Designing an antibody Fv against an HNH endonuclease

This site on an HNH endonuclease posed a mixed chemical problem: a loop of small, polar and hydrophobic residues lay beside a nonpolar helical surface, with charged side chains nearby. An antibody had to cover it without leaving buried polar groups unpaired. Every structure and binding outcome here was computed, and none was measured.

Target sequence: MLPRAIPKAPKRASRWKSQAHRNFVRSRICSICGATAWIEVAHVRLGSGAGMGQKPDDFRTVSLCRDCHRRQHEVGEATFWKGKDLEALIDAFCRASPKAAEIREVKKEREQCLTRSRSNSSAPNSASARRS

Starting Fv sequence: VH: EVQLVQSGAEVKKPGSSVKVSCKASGGTFKDYNTSWVRQAPGQGLEWMGGIFHILGTTNYAQKFQGRVTITADESTSTAYMELSSLRSEDTAVYYCARSSPHNPFSFDSWGQGTLVTVSS VL: NFMLTQPHSVSESPGKTVTISCTRSSGISIHRRAYWYQQRPGSAPTTVIYRNKNRPSGVPDRFSGSIDSSSNSASLTISGLKTEDEADYYCQSFDIIEPQAVFGGGTKLTVL

Predicted structure:
């Protein structure tokens, strides 16, 4: 029996970066209040898989004005986004981005990597867990 | 406070264009945003587009993209909406609506409306 | 893009309370700020509620607004109904991604 390589804790793949996507996000209005001034690109950790100290992929961003972004930091992401369908908002920015096609490919690669990791588990029979 | 006075009613033939003006008086014009909203007889309000100075863009509803042009002349405190290739379903009252620089979709002032009738 | 759905009409007696709903369709953008406009026949709209619950000067405190993020809806409540409240009412919000205003279809309020 060939020894099965135990996956080392995966080094996080380099986070996806795109100035074009960030510029697009910055050019929108505040996702909370609709303000037009002092728009910042808010990276969202919630649901991203980013560890402490890691910055999420650039496609996990939304537009927030300075005041709303400060509020998010003050109360924390979970509290700030409660009841606000954050994933739908992130997806909307991704689909409208000038980098939409590239983002789709990166998400596909992330999903394939996650599926491959799950199929390498020591579970007796890894059922294909589809991801929609 | 600010009063928005629009140009008078117009009767137009299909295929032509109309340009409606909206003059602001009694207040600040600089950096204030202007949107255009229409209302067909017996129907609801429909946003057509707007000029947003802080955002640095002029945005149009997809339905009107390619047919509507919105401009502003700061020296006369006047905004304009031009709708081309008119059809009978463009018969409506056309309103200008104003919003403050930082709250582009909080319409605090409305013009009196301009009836545009498109008929053969 | 999203749509705002309002009931076509509501009616209630003077002195009673009515609530007009405004529900955002499922969609990409989150409903964050709601605005309400009153329009009497032959007149331009006027603001009765801005930024969810704020009343402009001159709007009676019997007009109130609320938002329910869990149902992605906003509501305009008018208590102590008066015959002068008979009008069309529009909710409005905005799209973040393609910045634009979105109006509901309008609700005719009849005060009987």
């Amino acid at each position: 029996m060939l020894p099965r390589a135990i996956p080392k804790a995966p080094k996080r793949a380099s986070r996806w970066k795109s100035q074009a996507h960030r510029n697009f996000v910055r050019s929108r209005i505040c996702s909370i209040c609709g303000a037009t001034a002092w728009i910042e690109v808010a990276h969202v950790r919630l649901g991203s898989g980013a560890g402490m100290g890691q910055k999420p992929d650039d496609f996990r961003t939304v537009s927030l004005c300075r005041d709303c972004h400060r509020r998010q930091h003050e109360v924390g992401e979970a509290t700030f986004w409660k009841g606000k369908d954050l994933e739908a908002l992130i997806d909307a920015f991704c689909r409208a981005s000038p980098k939409a096609a590239e983002i789709r490919e990166v998400k596909k690669e992330r999903e394939q990597c996650l599926t491959r990791s799950r199929s390498n588990s020591s579970a007796p029979n890894s059922a294909s867990a589809r991801r929609s | 406070e600010v009063q928005l006075v629009q140009s008078g009613a117009e009767v137009k033939k299909p295929g032509s264009s109309v340009k409606v003006s909206c003059k602001a008086s009694g207040g600040t014009f600089k950096d204030y945003n202007t949107s255009w909203v229409r209302q067909a007889p017996g129907q609801g309000l429909e946003w057509m587009g707007g000029i947003f100075h802080i955002l640095g863009t002029t945005n149009y509803a997809q339905k009107f993209q390619g047919r509507v042009t919105i401009t502003a002349d700061e020296s006369t405190s006047t905004a304009y909406m031009e709708l081309s290739s008119l059809r009978s379903e463009d018969t409506a009252v056309y309103y200008c609506a104003r919003s403050s620089p930082h709250n582009p979709f909080s319409f605090d002032s409305w013009g009196q409306g301009t009836l545009v009738t498109v008929s053969s | 893009n999203f749509m705002l759905t309002q009931p076509h009409s509501v009616s209630e007696s003077p002195g009673k309370t009515v609530t007009i709903s405004c529900t955002r369709s499922s969609g990409i953008s989150i409903h964050r700020r709601a605005y309400w406009y009153q329009q009497r026949p032959g007149s331009a709209p006027t603001t009765v509620i801005y930024r969810n619950k704020n009343r402009p000067s001159g709007v009676p405190d019997r007009f109130s607004g609320s938002i329910d993020s869990s149902s992605n809806s906003a509501s305009l409540t008018i208590s102590g109904l008066k015959t002068e409240d008979e009008a069309d009412y529009y909710c409005q919000s905005f799209d973040i991604i393609e910045p634009q205003a979105v109006f509901g279809g309008g609700t005719k309020l009849t005060v009987l």

HC and LC mark the antibody's heavy and light chains, each numbered sequentially. Each step was compared with the baseline, the best design up to that point.

1. HC P101D with LC I97V and Q99 in place of proline (P99Q) was predicted to be favorable for binding and became the baseline. LC P99 had rested on target I29; glutamine lay against target R28 and hydrogen-bonded to the I29 backbone, which a proline ring cannot do. LC V97 kept isoleucine's backbone bond to target R28 and its contact with A92 and F93, while HC D101 lost proline's bond to target T36. The new polar pairing may have helped, although no change was tested alone.

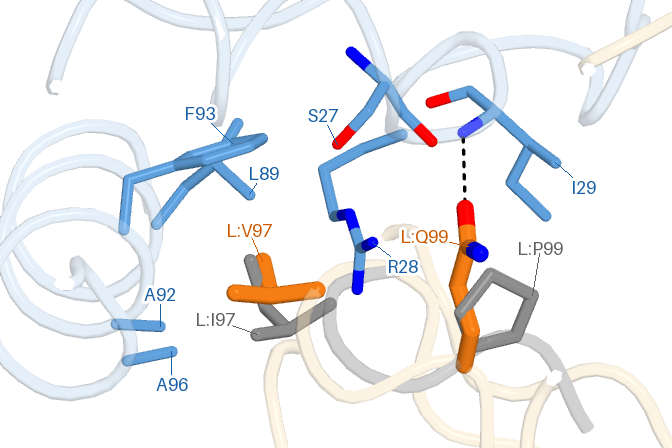
LC I97V and P99Q near target R28, I29, A92 and F93, with old side chains gray, new ones orange and target residues blue. The close-ups each come from a single predicted structure, whose polar contacts are dashed; the text counts only contacts that most of the models share.

2. After LC S29A, I30H and V97I, modelled binding moved downward, so the baseline stayed. LC S29 had bonded to target D85 through both backbone and hydroxyl, and alanine kept neither link, a plausible cost. LC residue 30 traded target K84 for L89, while LC I97 matched valine's contacts.

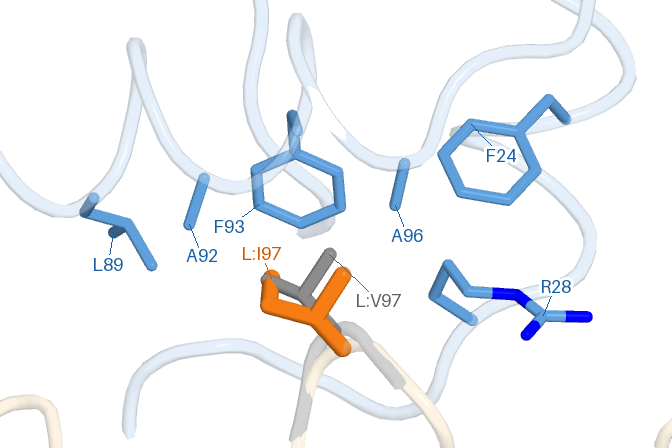
LC V97I beside target R28, A92 and F93.

3. With HC N59Y and LC H31Y and R33L, the predicted grip was far looser. LC H31 and R33 had bonded to the backbone of target S31 and I32, respectively, whereas HC N59 had only grazed target R28. Removing those backbone partners may have hurt, but the variant had no reliable pose to inspect.

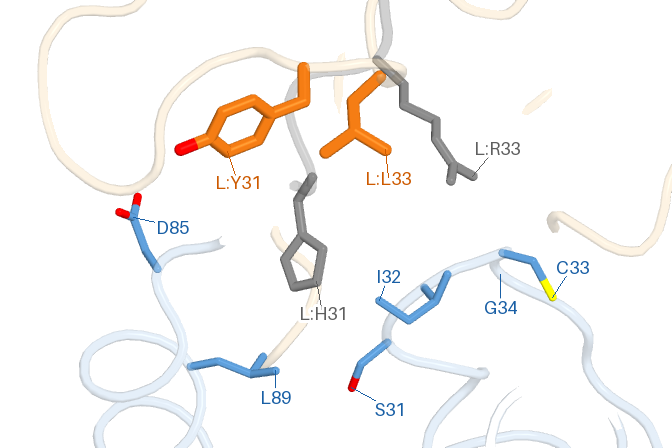
LC H31Y and R33L, overlaid on the earlier design's pose, near target S31, I32 and C33.

4. The variant carrying HC N103D with LC I96V and Q99L was expected to associate about as readily as the baseline and was not kept. LC L99 gave up glutamine's hydrogen bond but leaned on target I29, as LC F94 now did, so nonpolar contact perhaps compensated. LC V96 still met target I29 and S31, and HC D103 lost a faint contact with target G34.

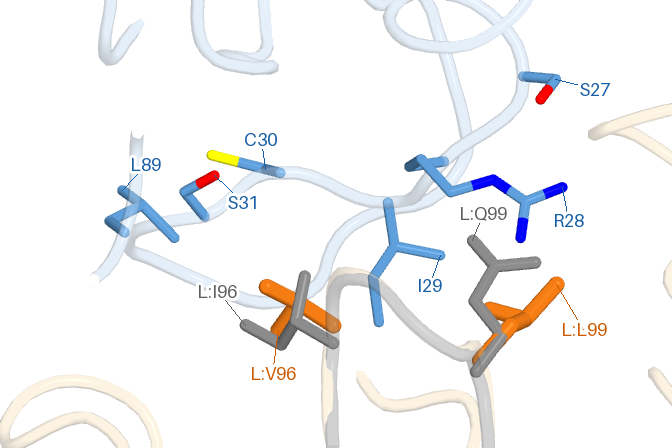
LC I96V and Q99L beside target R28, I29 and S31.

5. HC H102K and N103D with LC H31N were computed to favor binding and were carried forward. HC K102, like histidine, only brushed the target loop around G34 and A35. HC D103 made no lasting contact, and LC N31 lost histidine's bond to the target S31 backbone. These contacts did not explain the gain.

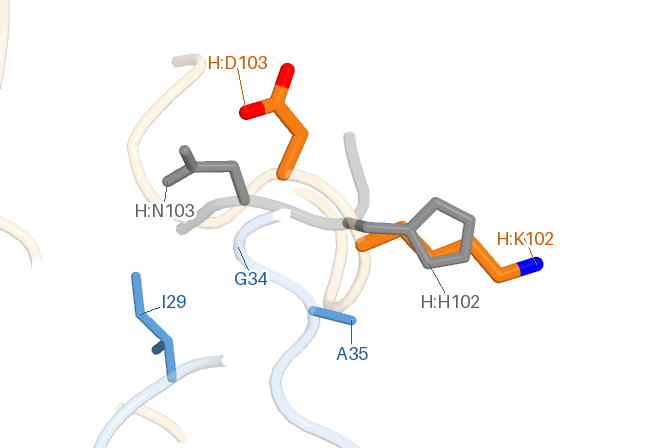
HC H102K and N103D near target I29, G34 and A35.

6. Following HC F52Q with LC S29W, I30V and V97W, predicted binding fell sharply. The old residues had engaged the target widely, including I29, D85, L89 and F93. No dependable pose emerged, so crowding by the bulky tryptophans remained a guess.

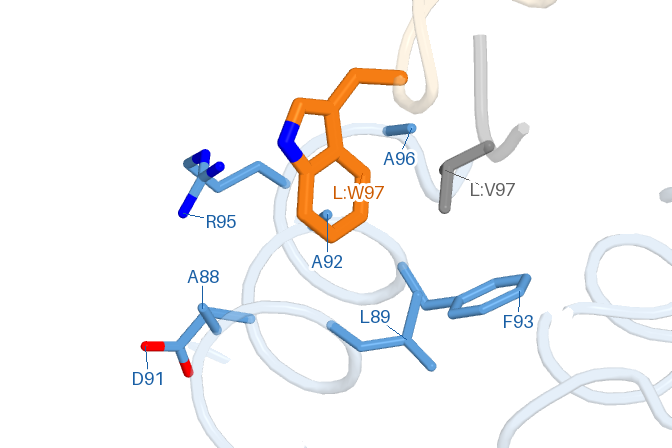
LC V97W, overlaid on the earlier design's pose, near target L89, A92 and F93.

7. The LC S29D, R51F, V97T and E98M variant had a much weaker modelled hold. LC D29 lost serine's bonds to target D85, where two carboxylates would probably repel. LC T97 kept valine's contacts but brought a hydroxyl to a nonpolar patch. LC M98 settled on target A96, LC F51 lost a marginal contact with target C33, and HC F52 and F105 left target I29.

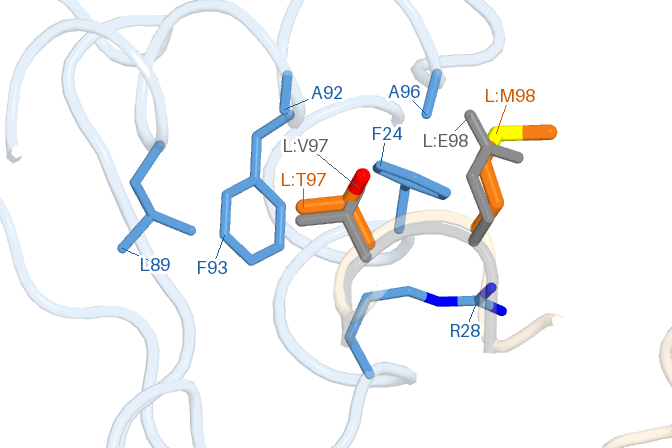
LC V97T and E98M beside target R28, A92, F93 and A96.

8. With HC N33H, T57S and D101T plus LC S29H, the Fv was predicted to associate far less readily. HC H33 gained a hydrogen bond to target T36, but HC T101 kept only part of the backbone bonding that D101 had by then formed there. LC H29 lost target D85, and HC residues 54, 55 and 57 shed contacts with target A37, R28 and S27. Those losses apparently outweighed the added bond.

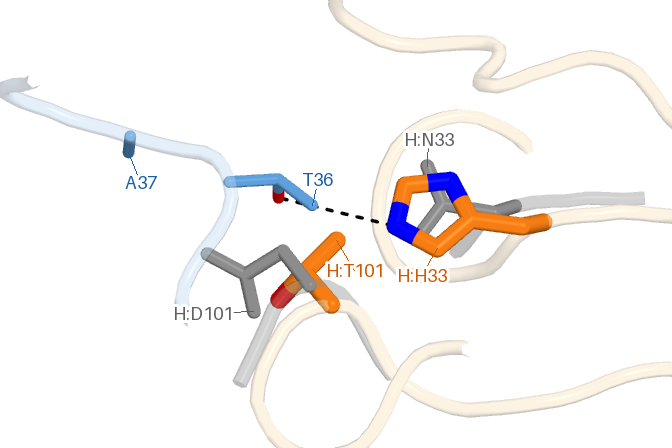
HC D101T and N33H beside target T36 and A37.

9. HC N33I and L55Y with LC I96P were unfavorable for computed binding. HC L55 had nestled against target S27, R28, I29 and T36, whereas tyrosine offered only a bond to the T36 backbone. LC P96 kept target S31 but lost I29, and HC I33 made no stable contact. Poorer coverage around target I29 was one possible cause.

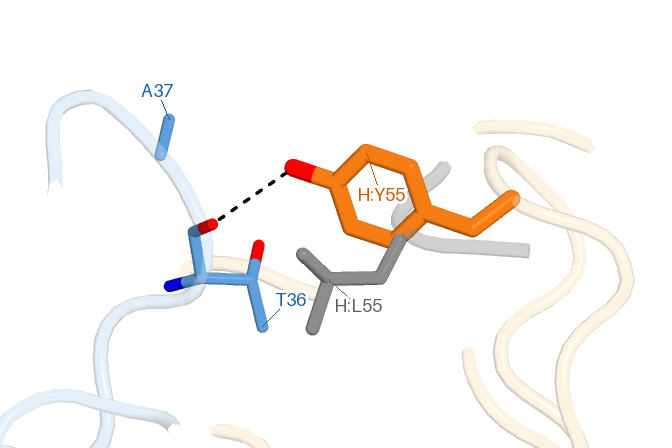
HC L55Y near target T36 and A37, with the old binder overlaid on the new pose.

10. After HC P104A with LC F94S, I96V and E98L, modelled binding moved upward, setting a new baseline. HC A104 gave up proline's contact with target T36, stayed against I29 and formed a backbone-to-backbone bond with G34. Alanine has the amide hydrogen that proline lacks, which may explain the bond, though the gain belonged to the whole set. LC V96 and L98 preserved their predecessors' contacts, and LC S94 lost only a glancing one.

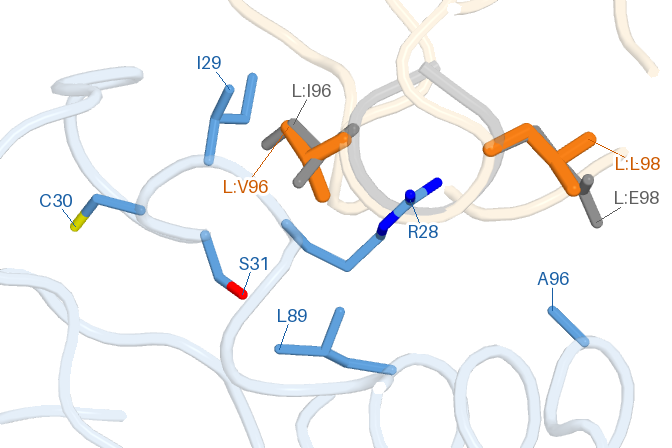
LC I96V and E98L near target R28, I29, S31 and A96.

11. HC K102R with LC R32D and V97I loosened the predicted grip. LC I97 reached target F24 in addition to valine's partners, and HC R102 remained peripheral. LC R32 had skimmed target D85, so reversing its charge may have disturbed that region, where LC S29 lost its hydrogen bond.

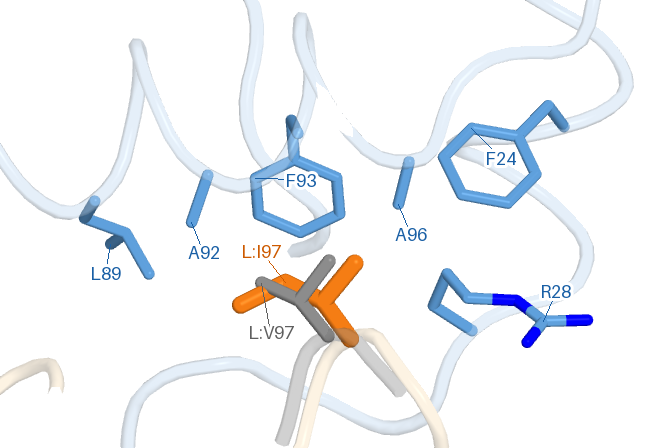
LC V97I beside target F24, R28, A92 and F93.

12. The variant with HC D103Y and LC R33L and Q99Y was expected to associate less readily. LC L33 and Y99 still lay against the target but no longer bonded to its backbone at I32 and I29, and HC L55 lost target R28 and I29. New contacts, from HC Y103 to target G34 and A35 and from HC K102 to target T36, seemingly could not compensate.

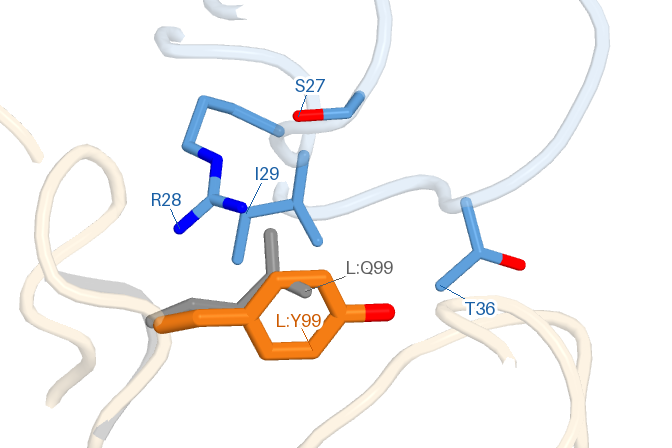
LC Q99Y near target S27, R28, I29 and T36.

13. HC L55D, T57N and F105L were roughly neutral for predicted binding, and the baseline stayed. HC D55 lost leucine's broad contact, HC L105 left target I29, and HC residue 57 grazed target R28 instead of S27. The bond from LC S29 to target D85 also vanished. The contacts did not reveal why these losses were tolerated.

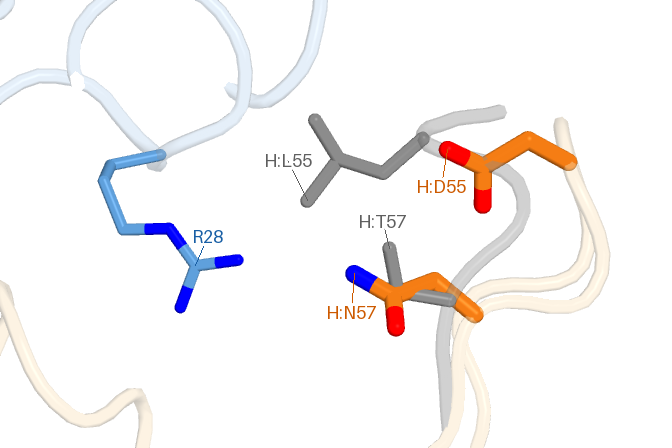
HC L55D and T57N near target R28, with the old binder overlaid on the new pose.

14. After HC D101P with LC R51G and V96Y, computed binding moved neither clearly up nor down, so the changes were not kept. HC P101 retained the bonds to target T36, which ran through the antibody's backbone. LC G51 lost arginine's bond to the target C33 backbone, and LC S29 lost its bond to target D85. In possible compensation, LC R33 bonded to target C33 and LC Y96 extended to target G34.

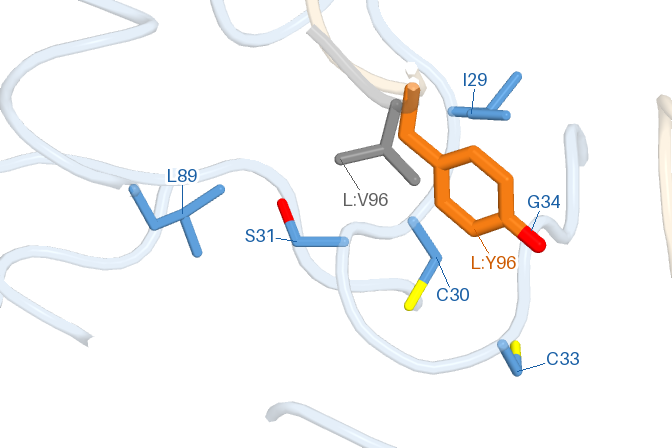
LC V96Y beside target I29, S31 and G34.

The best design came from step 10 and combined the changes of steps 1, 5 and 10. It was predicted to bind far better than the starting Fv, with a confidently modelled interface.

Final Fv sequence: VH: EVQLVQSGAEVKKPGSSVKVSCKASGGTFKDYNTSWVRQAPGQGLEWMGGIFHILGTTNYAQKFQGRVTITADESTSTAYMELSSLRSEDTAVYYCARSSDKDAFSFDSWGQGTLVTVSS VL: NFMLTQPHSVSESPGKTVTISCTRSSGISINRRAYWYQQRPGSAPTTVIYRNKNRPSGVPDRFSGSIDSSSNSASLTISGLKTEDEADYYCQSSDVVLQQAVFGGGTKLTVL

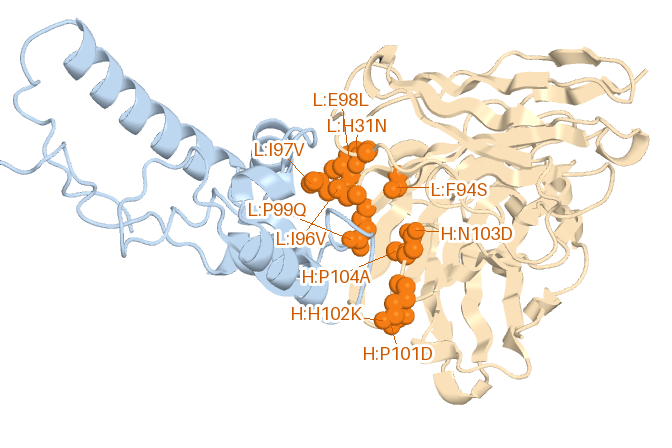
The final complex, with the target pale blue, the antibody pale orange and side chains that differ from the start as orange spheres.

Overall, the predictions favored hydrogen-bond partners for the target loop's backbone: glutamine at LC 99 for target I29, arginines at LC 33 and 51 for target I32 and C33, and the main chain of HC A104 and D101 for target G34 and T36. They also favored modest nonpolar side chains, with LC V96 and HC A104 against target I29 and LC V97 against target A92 and F93. HC L55 and F105 added nonpolar coverage, but like LC R51 and Q99 they could be replaced in some combinations without a clear cost.

Serine appeared preferable at LC 29, facing target D85. Every variant that replaced it fared worse, although its side-chain bond was sometimes lost without penalty. The predictions likewise argued against leucine at LC 33, proline at LC 96, and larger or polar replacements for LC V97. Because changes always came in groups, each of these preferences remained an inference.